Notes on a nanobody interface with the fibronectin type III domain of human LRIT1

The target is the fibronectin type III domain of the human leucine-rich repeat, immunoglobulin-like domain and transmembrane domain-containing protein 1 (LRIT1), with the sequence MVRSVKVVGDTYHSVSLVWKAPQAKNTTAFSVLYAVFGQHSMRRVIVQPGKTRVTITGLLPKTKYVACVCVQGLVPRKEQCVIFSTNEV
The binder is a nanobody of 123 residues, and its starting sequence is QVKLEESGGGSVQAGGSLRLSCAASGHTIRNYVVGWFRQVPGKEREGVARIDTSDGSTWYADSVRDRFTISQDNAKNTVYLQMNSLKLEDTAIYYCTLGLSFGRGDSPLFVVWGQGTQVTVSS

Modelled complex:
Amino acid sequence: MVRSVKVVGDTYHSVSLVWKAPQAKNTTAFSVLYAVFGQHSMRRVIVQPGKTRVTITGLLPKTKYVACVCVQGLVPRKEQCVIFSTNEV
Amino acid sequence: QVKLEESGGGSVQAGGSLRLSCAASGHTIRNYVVGWFRQVPGKEREGVARIDTSDGSTWYADSVRDRFTISQDNAKNTVYLQMNSLKLEDTAIYYCTLGLSFGRGDSPLFVVWGQGTQVTVSS
Repeated sequence: MVRSVKVVGDTYHSVSLVWKAPQAKNTTAFSVLYAVFGQHSMRRVIVQPGKTRVTITGLLPKTKYVACVCVQGLVPRKEQCVIFSTNEV
Repeated sequence: QVKLEESGGGSVQAGGSLRLSCAASGHTIRNYVVGWFRQVPGKEREGVARIDTSDGSTWYADSVRDRFTISQDNAKNTVYLQMNSLKLEDTAIYYCTLGLSFGRGDSPLFVVWGQGTQVTVSS
């Protein structure tokens, strides 16, 4: 179960996220879902098994986003999501 | 593994009614938002209606307000869209979606989408 999703770094066009998955098997992949806050469309990044961090690039500057992390194939819960803003250029 | 299956679409004369169903499998709808979008070919999808299954609150697009009703049956893991007084402009592919709400006034983040069901309204 994915928990403790946190932002550990951001720039004007990127964010780095970390999480914990203490009972995940070594074959468990993760979905990282993100969108501009307030928009319905989202993008998905699949994170390989054994990794509990990701850097998402190509983000708009000075923009509010939501990002969620869950086990691949599941739907995230609100507690698995973080809201953040990218920096100015 | 999470799937949404729409049903109840079809052809109907203007002024008629249809009831769409969205059955979720592999995941509960409780404490999520279930919504309906529609799309006419060549246009962007537009939101039609949604229900927050945690408290029963609803939202409707102005174009369908007072004609469409969204409801939930948590025991059947299903959401319904009752469409009354159908108009030619309601012709579209209707998509069910499951997502998260982060507060009143915020757009939900929609994660899972169904394959869509065609609704055709004729004169």

Both chains are numbered sequentially from the first residue shown, so the binder's numbers do not follow an antibody numbering scheme. The structures are computed models, and whether an edit strengthens, weakens or preserves binding is likewise a computed judgment, not a measurement.

The starting binder reaches the target mainly through its long CDR3. Leu100 lies against the target's Pro76 and Arg77, and the backbone of Ser101 hydrogen-bonds to Lys78. Phe102 sits among Phe37, Val66 and Cys81 of the target. Further along the loop, Asp106 rests against the target's Phe37, Ser107 meets Gly38, and Pro108, Leu109 and Phe110 cover His40 and Met42. Val111 returns to Leu33, Val75 and Pro76. In CDR1, His27 and Tyr32 both contact Val75 of the target, and the framework adds Val2 on Val75 and Phe37 on His40. The site is therefore largely nonpolar, with exposed loop backbone and the basic residues Arg77 and Lys78 along one side.

Round 1 tests Leu100→Phe in CDR3. The leucine is a mid-sized nonpolar residue resting on the target's Pro76 and Arg77. Taken alone, the Leu100→Phe variant may well bind the target less tightly than the running best, by prediction, so Leu100 stays. Phe100 reaches more of the target, touching Cys68, Pro76, Lys78 and Cys81, but Tyr32 loses its hydrogen bond to the backbone of Pro76 and Asp106 loses Phe37. The bulkier ring probably disturbs the neighboring contacts more than its own additions repay.

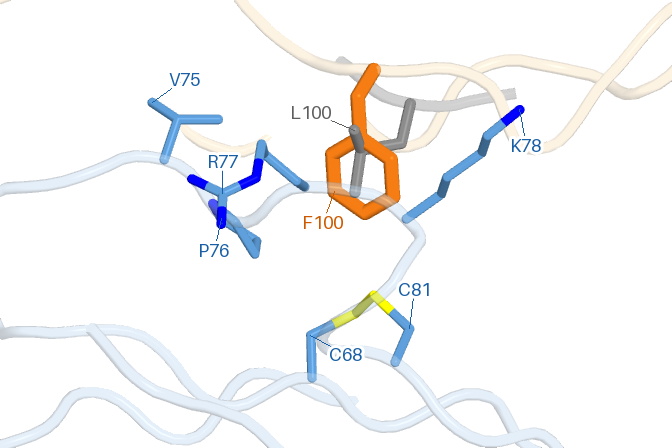
Close-up of Leu100→Phe, with the old side chain in gray, the new one in orange and the target's Cys68, Val75, Pro76, Arg77, Lys78 and Cys81 in blue. Each close-up shows one of several predicted models, with close polar atoms joined by dashes; some don't hold up in repeat predictions, and the text doesn't count them.

Round 2 tests Ser107→Thr, also in CDR3. The serine side chain hydrogen-bonds to the backbone of the target's Gly38 and lies against that residue. With Ser107→Thr, the binder is predicted to bind the target just as before, and the running best is unchanged. Thr107 touches both Gly38 and His40, but the modelled hydrogen bond is gone. The added methyl group may offset that loss, since threonine keeps the hydroxyl and is only slightly larger.

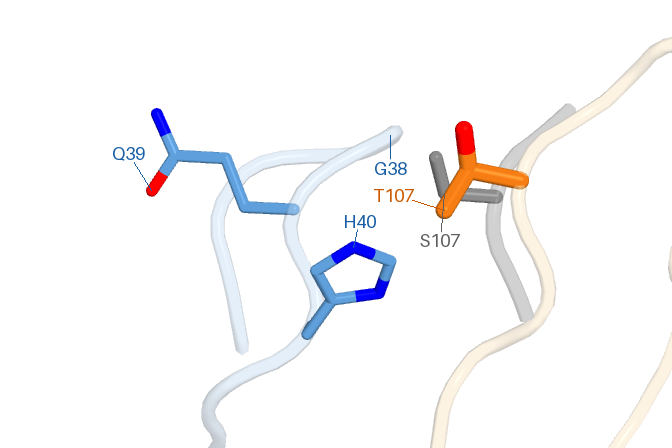
Close-up of Ser107→Thr, with the target's Gly38, Gln39 and His40.

Round 3 moves to CDR1 with Tyr32→Thr. The tyrosine ring covers the target's Val75, and its side chain hydrogen-bonds to the backbone of Pro76. Status of Tyr32→Thr: predicted affinity diminished versus the running best, so Tyr32 is retained. Thr32 makes no lasting contact with the target. The likely reason is size: threonine has a hydroxyl but no ring to cover Val75.

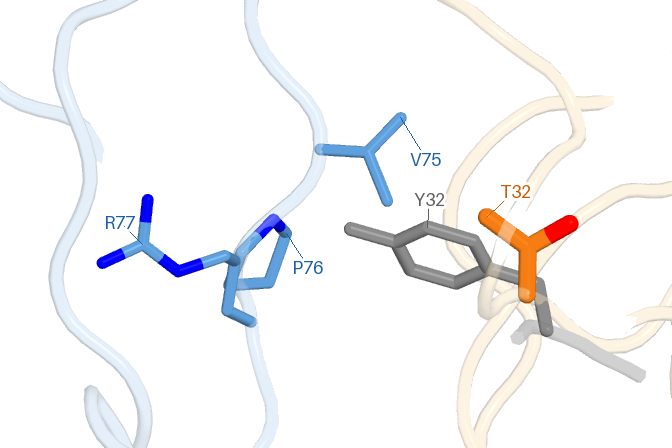
Close-up of Tyr32→Thr, with the target's Val75, Pro76 and Arg77.

Round 4 returns to position 100 with Leu100→Tyr, again replacing the leucine that lies on the target's Pro76 and Arg77. Taken alone, the Leu100→Tyr variant is predicted to bind the target far less tightly than the running best, and Leu100 stays. The model gives no dependable placement for Tyr100, so its contacts cannot be read. As with phenylalanine here, an aromatic ring is probably too large for this spot, and tyrosine also brings a polar group.

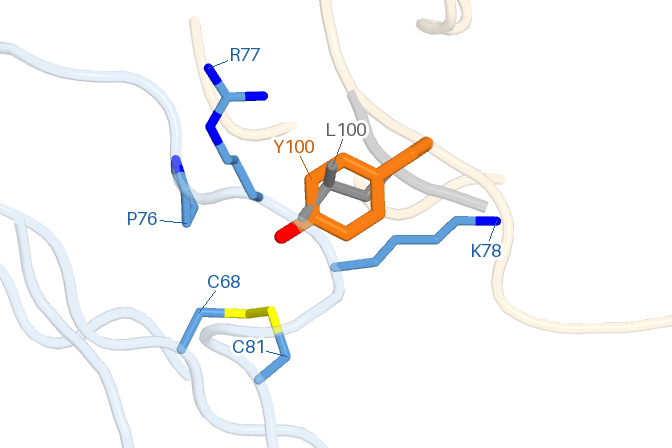
Close-up of Leu100→Tyr, with the target's Cys68, Pro76, Arg77, Lys78 and Cys81.

Round 5 tests His27→Ile in CDR1, where the histidine lies against the target's Val75. With His27→Ile, the binder is predicted to bind the target just as before, and the running best keeps His27. Ile27 covers the same valine, while Tyr32 loses its hydrogen bond to the backbone of Pro76. A nonpolar side chain suits a valine neighbor, which may compensate for that loss.

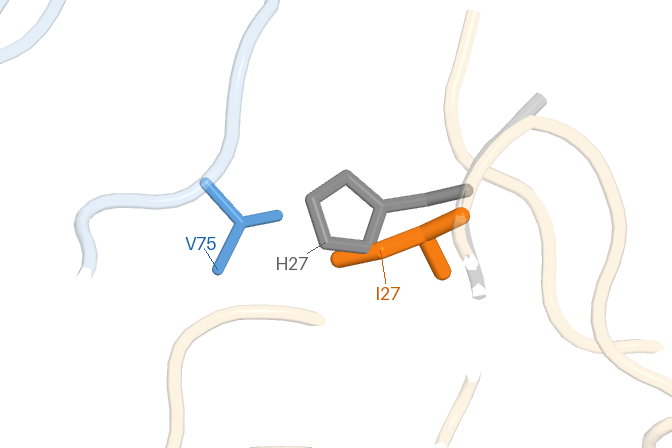
Close-up of His27→Ile, with the target's Val75.

Round 6 tests Leu109→Pro, late in CDR3, where the leucine sits on the target's Met42. Status of Leu109→Pro: predicted affinity diminished versus the running best, so Leu109 is kept. Pro109 still touches Met42 and no other contact changes, so the contacts do not explain the result. Proline does restrict the backbone, which may not suit the loop as it stands.

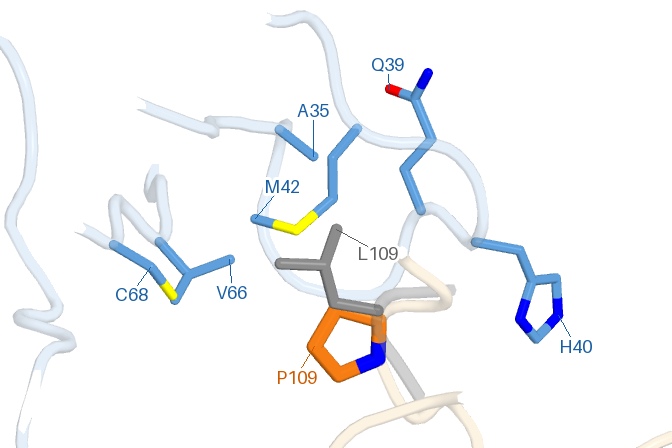
Close-up of Leu109→Pro, with the target's Ala35, Gln39, His40, Met42, Val66 and Cys68.

Round 7 tests Asp106→Val in CDR3. The aspartate, a charged residue, rests against the aromatic ring of the target's Phe37. Taken alone, the Asp106→Val variant may well bind the target more tightly than the running best, by prediction, and it becomes the new running best. Val106 keeps the contact with Phe37, though Ser107 loosens from Gly38. A small nonpolar side chain is probably a better match for phenylalanine than a charged one.

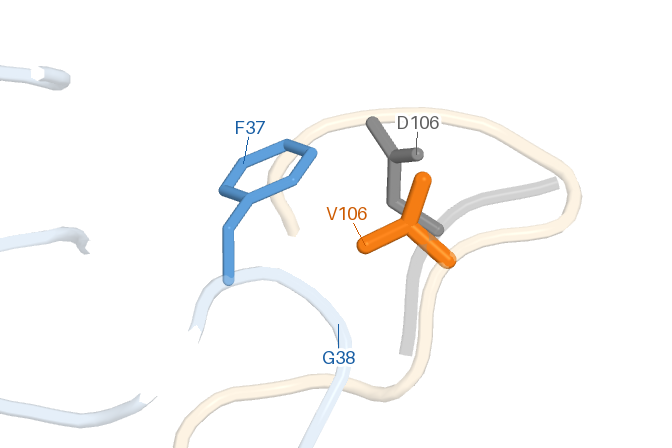
Close-up of Asp106→Val, with the target's Phe37 and Gly38.

Round 8 repeats Ser107→Thr, now beside Val106. In this setting the serine comes only loosely near the target's Gly38 and His40. With Ser107→Thr, the binder is again predicted to bind the target just as before, and Ser107 remains. Thr107 does hydrogen-bond to the backbone of Gly38 and touches both Gly38 and His40, yet these additions bring no predicted gain. This edge of the interface seems to contribute little either way.

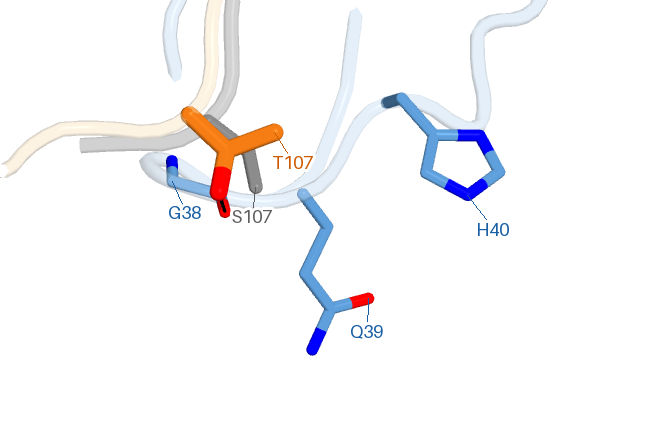
Close-up of Ser107→Thr in the binder carrying Val106, with the target's Gly38, Gln39 and His40.

Round 9 repeats Leu109→Pro beside Val106, with the leucine once more on the target's Met42. Status of Leu109→Pro: predicted affinity retained from the running best, which goes forward with Leu109. Pro109 holds Met42, and the backbone of Phe110 now hydrogen-bonds to that of His40. Against this, Val111 loses Leu33 and Val75. These gains and losses may roughly cancel.

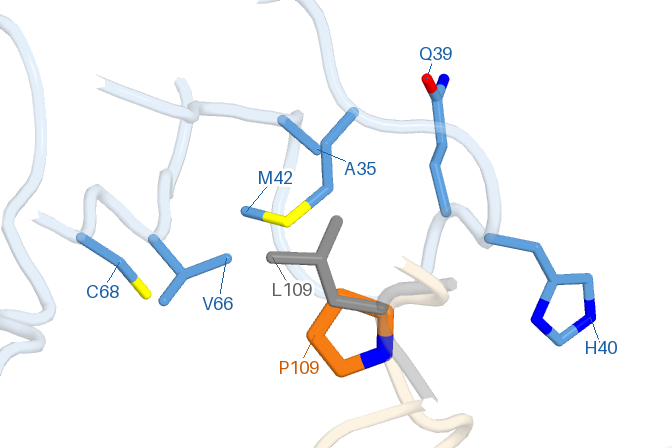
Close-up of Leu109→Pro in the binder carrying Val106, with the target's Ala35, Gln39, His40, Met42, Val66 and Cys68.

Round 10 tests Phe110→Val in CDR3, where the phenylalanine covers the target's His40. Taken alone, the Phe110→Val variant may well bind the target more tightly than the running best, by prediction, and it is carried forward alongside Val106. Val110 still touches His40 and adds a hydrogen bond between the two backbones. Leu100 gains Lys78 and Trp113 gains His40, while Val111 gives up Leu33 and Val75. The smaller side chain may let the loop backbone come close to His40.

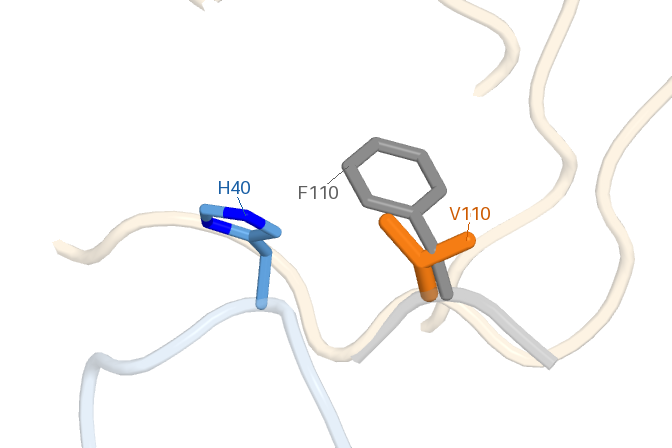
Close-up of Phe110→Val, with the target's His40.

Round 11 tests Phe102→Met in the middle of CDR3. The phenylalanine is surrounded by the target's Phe37, Val66, Lys78 and Cys81. With Phe102→Met, the binder is predicted to bind the target far less avidly, and Phe102 stays. Met102 keeps only Phe37, and the backbone hydrogen bonds from Ser101 to Lys78 and from Val110 to His40 are both lost. Methionine is nonpolar but has no aromatic ring, and it apparently cannot fill the same space.

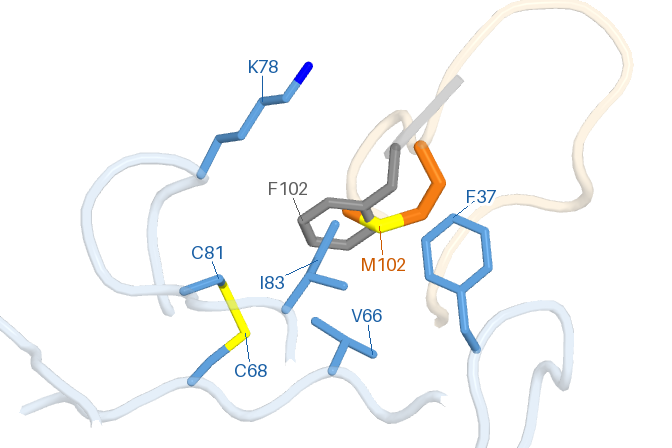
Close-up of Phe102→Met, with the target's Phe37, Val66, Cys68, Lys78, Cys81 and Ile83.

Round 12 tests Tyr32→Val in CDR1, where the tyrosine still covers the target's Val75 and hydrogen-bonds to the backbone of Pro76. Status of Tyr32→Val: predicted affinity diminished versus the running best, so Tyr32 remains. Val32 finds no stable partner on the target, and Leu100 loses Arg77 and Lys78. Valine is nonpolar, but it is probably too small to replace the ring and has no hydroxyl.

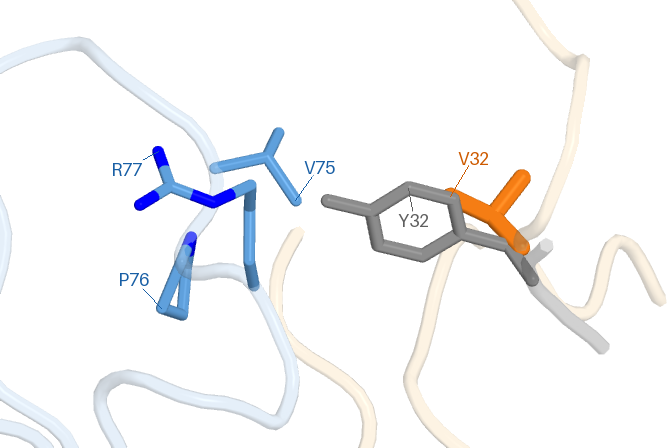
Close-up of Tyr32→Val, with the target's Val75, Pro76 and Arg77.

Round 13 tests Val106→Met, at the position where valine replaced aspartate and now lies on the target's Phe37. Taken alone, the Val106→Met variant may well bind the target less tightly than the running best, by prediction, and Val106 stays. Met106 keeps Phe37, and Val111 even gains Val75, so the contacts do not account for the drop. The longer, more flexible side chain may simply fit less well.

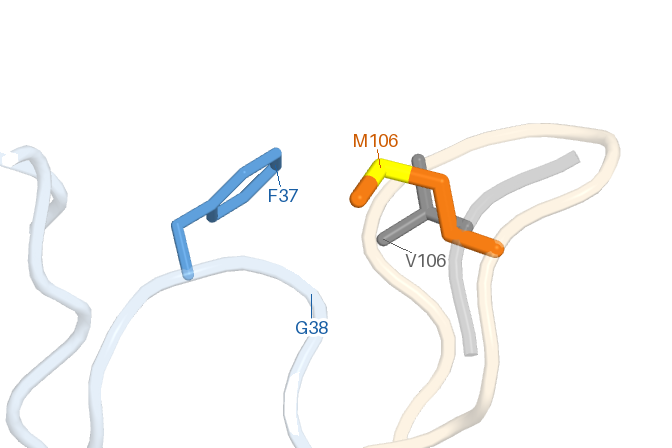
Close-up of Val106→Met, with the target's Phe37 and Gly38.

Round 14 tests Pro108→Asn in CDR3, where the proline only grazes the target's Gln39 and His40. With Pro108→Asn, the binder is predicted to bind the target less avidly, and Pro108 is kept. Asn108 grazes the same two residues, so direct contact offers no explanation. Losing proline's rigidity may leave the loop less well held.

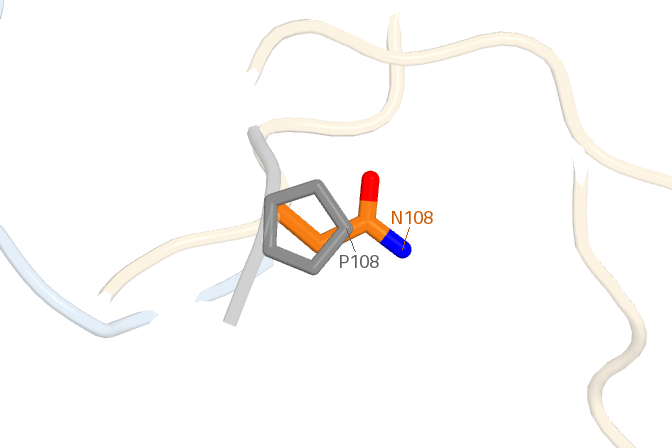
Close-up of Pro108→Asn, with no target residue close enough to be drawn.

Round 15 tests Val110→Arg, replacing the valine that touches the target's His40 and shares a backbone hydrogen bond with it. Status of Val110→Arg: predicted affinity diminished versus the running best, so Val110 stays. Arg110 keeps both interactions, and Tyr32 now hydrogen-bonds to the backbone of Val75, but Ser101 loses its backbone hydrogen bond to Lys78 and Leu100 loses its contact there. A long, charged side chain is probably a poorer fit here than a compact nonpolar one.

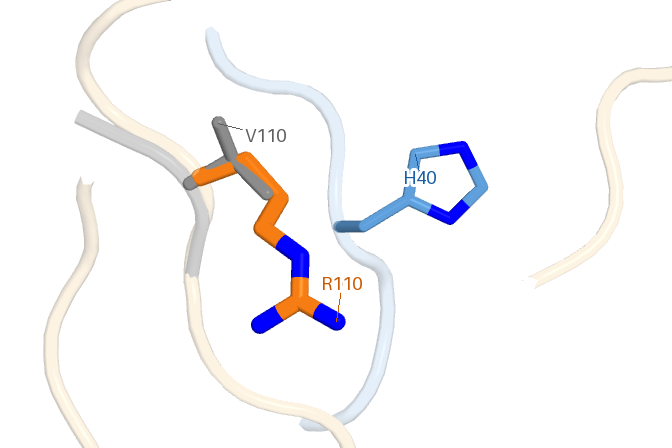
Close-up of Val110→Arg, with the target's His40.

Round 16 brings back Leu109→Pro, now with Val106 and Val110 both present. The leucine lies on the target's Met42 and Val66. Taken alone, the Leu109→Pro variant may well bind the target more tightly than the running best, by prediction, and it is carried forward. Pro109 keeps Met42 but not Val66, and Leu100 withdraws from Pro76 and Lys78. The contacts therefore do not explain the gain, although a stiffer loop may now be an advantage.

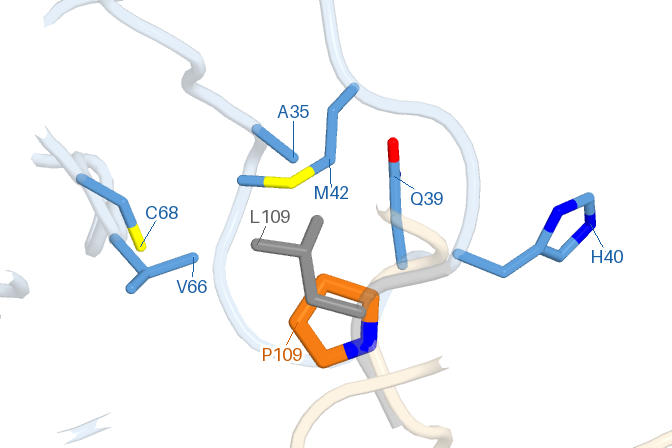
Close-up of Leu109→Pro in the binder carrying Val106 and Val110, with the target's Ala35, Gln39, His40, Met42, Val66 and Cys68.

Round 17 tests Phe102→Glu, replacing the ring that now touches the target's Phe37, Val66, Lys78, Cys81 and Ile83. With Phe102→Glu, the binder is predicted to bind the target far less avidly, and Phe102 stays. The model cannot place Glu102 with any confidence. An acidic side chain is likely to be costly among mostly nonpolar neighbors, even with Lys78 close by.

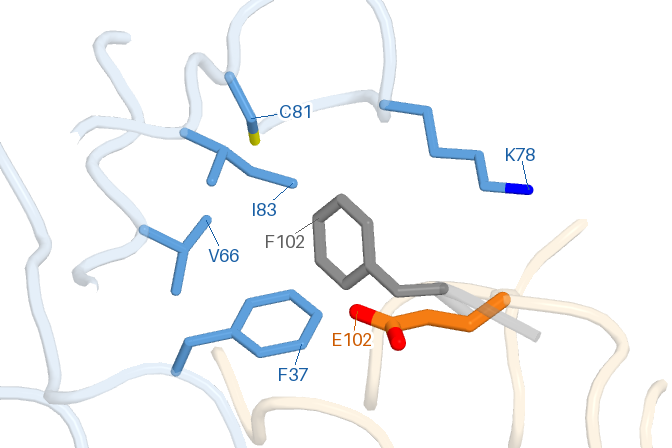
Close-up of Phe102→Glu, with the target's Phe37, Val66, Lys78, Cys81 and Ile83.

Round 18 tests Tyr32→Phe, which keeps the ring on the target's Val75 but removes the hydroxyl behind the hydrogen bond to the backbone of Pro76. Status of Tyr32→Phe: predicted affinity diminished versus the running best, so Tyr32 is retained. Phe32 still covers Val75, and the hydrogen bond is the only contact lost. That polar link probably matters in addition to the ring.

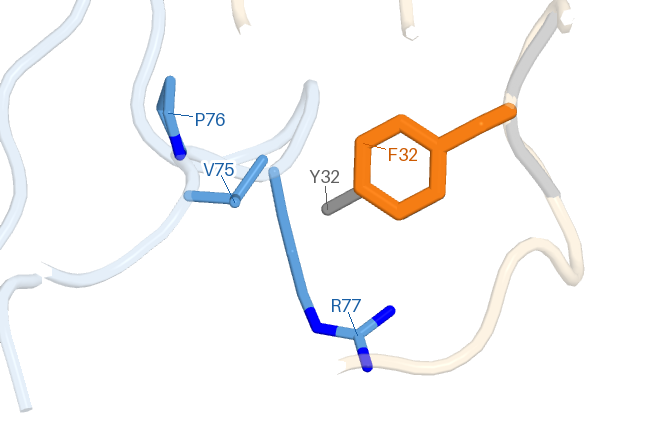
Close-up of Tyr32→Phe, with the target's Val75, Pro76 and Arg77.

The overall best is thus the binder from round 16, which carries Asp106→Val, Phe110→Val and Leu109→Pro and is predicted to bind far more tightly than the starting design. Its sequence is QVKLEESGGGSVQAGGSLRLSCAASGHTIRNYVVGWFRQVPGKEREGVARIDTSDGSTWYADSVRDRFTISQDNAKNTVYLQMNSLKLEDTAIYYCTLGLSFGRGVSPPVVVWGQGTQVTVSS

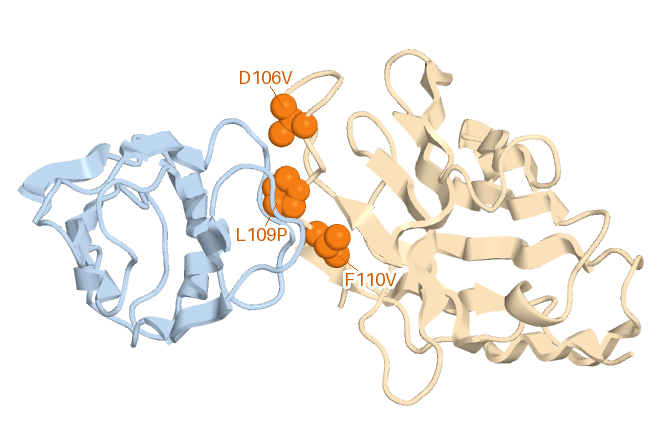
The whole final complex, with the target in pale blue, the binder in pale orange and the side chains that differ from the start as orange spheres.

Taken together, the predictions favor a binder that meets this target with a fitted, mostly nonpolar CDR3 and a tyrosine in CDR1. Position 102 appears to be the center of the interface: it calls for phenylalanine among the target's Phe37, Val66, Lys78, Cys81 and Ile83, and both methionine and glutamate are predicted to be far worse. Position 100 favors leucine, and aromatic rings there are best avoided. Position 32 favors tyrosine, whose ring covers Val75 and whose side chain reaches the backbone of Pro76; threonine, valine and phenylalanine each lose at least one of these.

Beside the target's Phe37, position 106 favors a compact nonpolar residue, with valine preferred to both aspartate and methionine. Against His40, position 110 likewise favors valine over phenylalanine or arginine. Position 108 favors proline over asparagine, though the contacts do not show why. Positions 27 and 107 are more tolerant, since isoleucine and threonine, respectively, are predicted to change little.

Position 109 carries a broader lesson. The same proline is predicted to be harmful in the starting loop, neutral once Val106 is present, and helpful once Val110 has joined it. An edit's value can depend on its neighbors, so one that fails early may deserve another test after the loop around it changes. Nor is a longer list of contacts a reliable guide, as Leu100→Phe shows.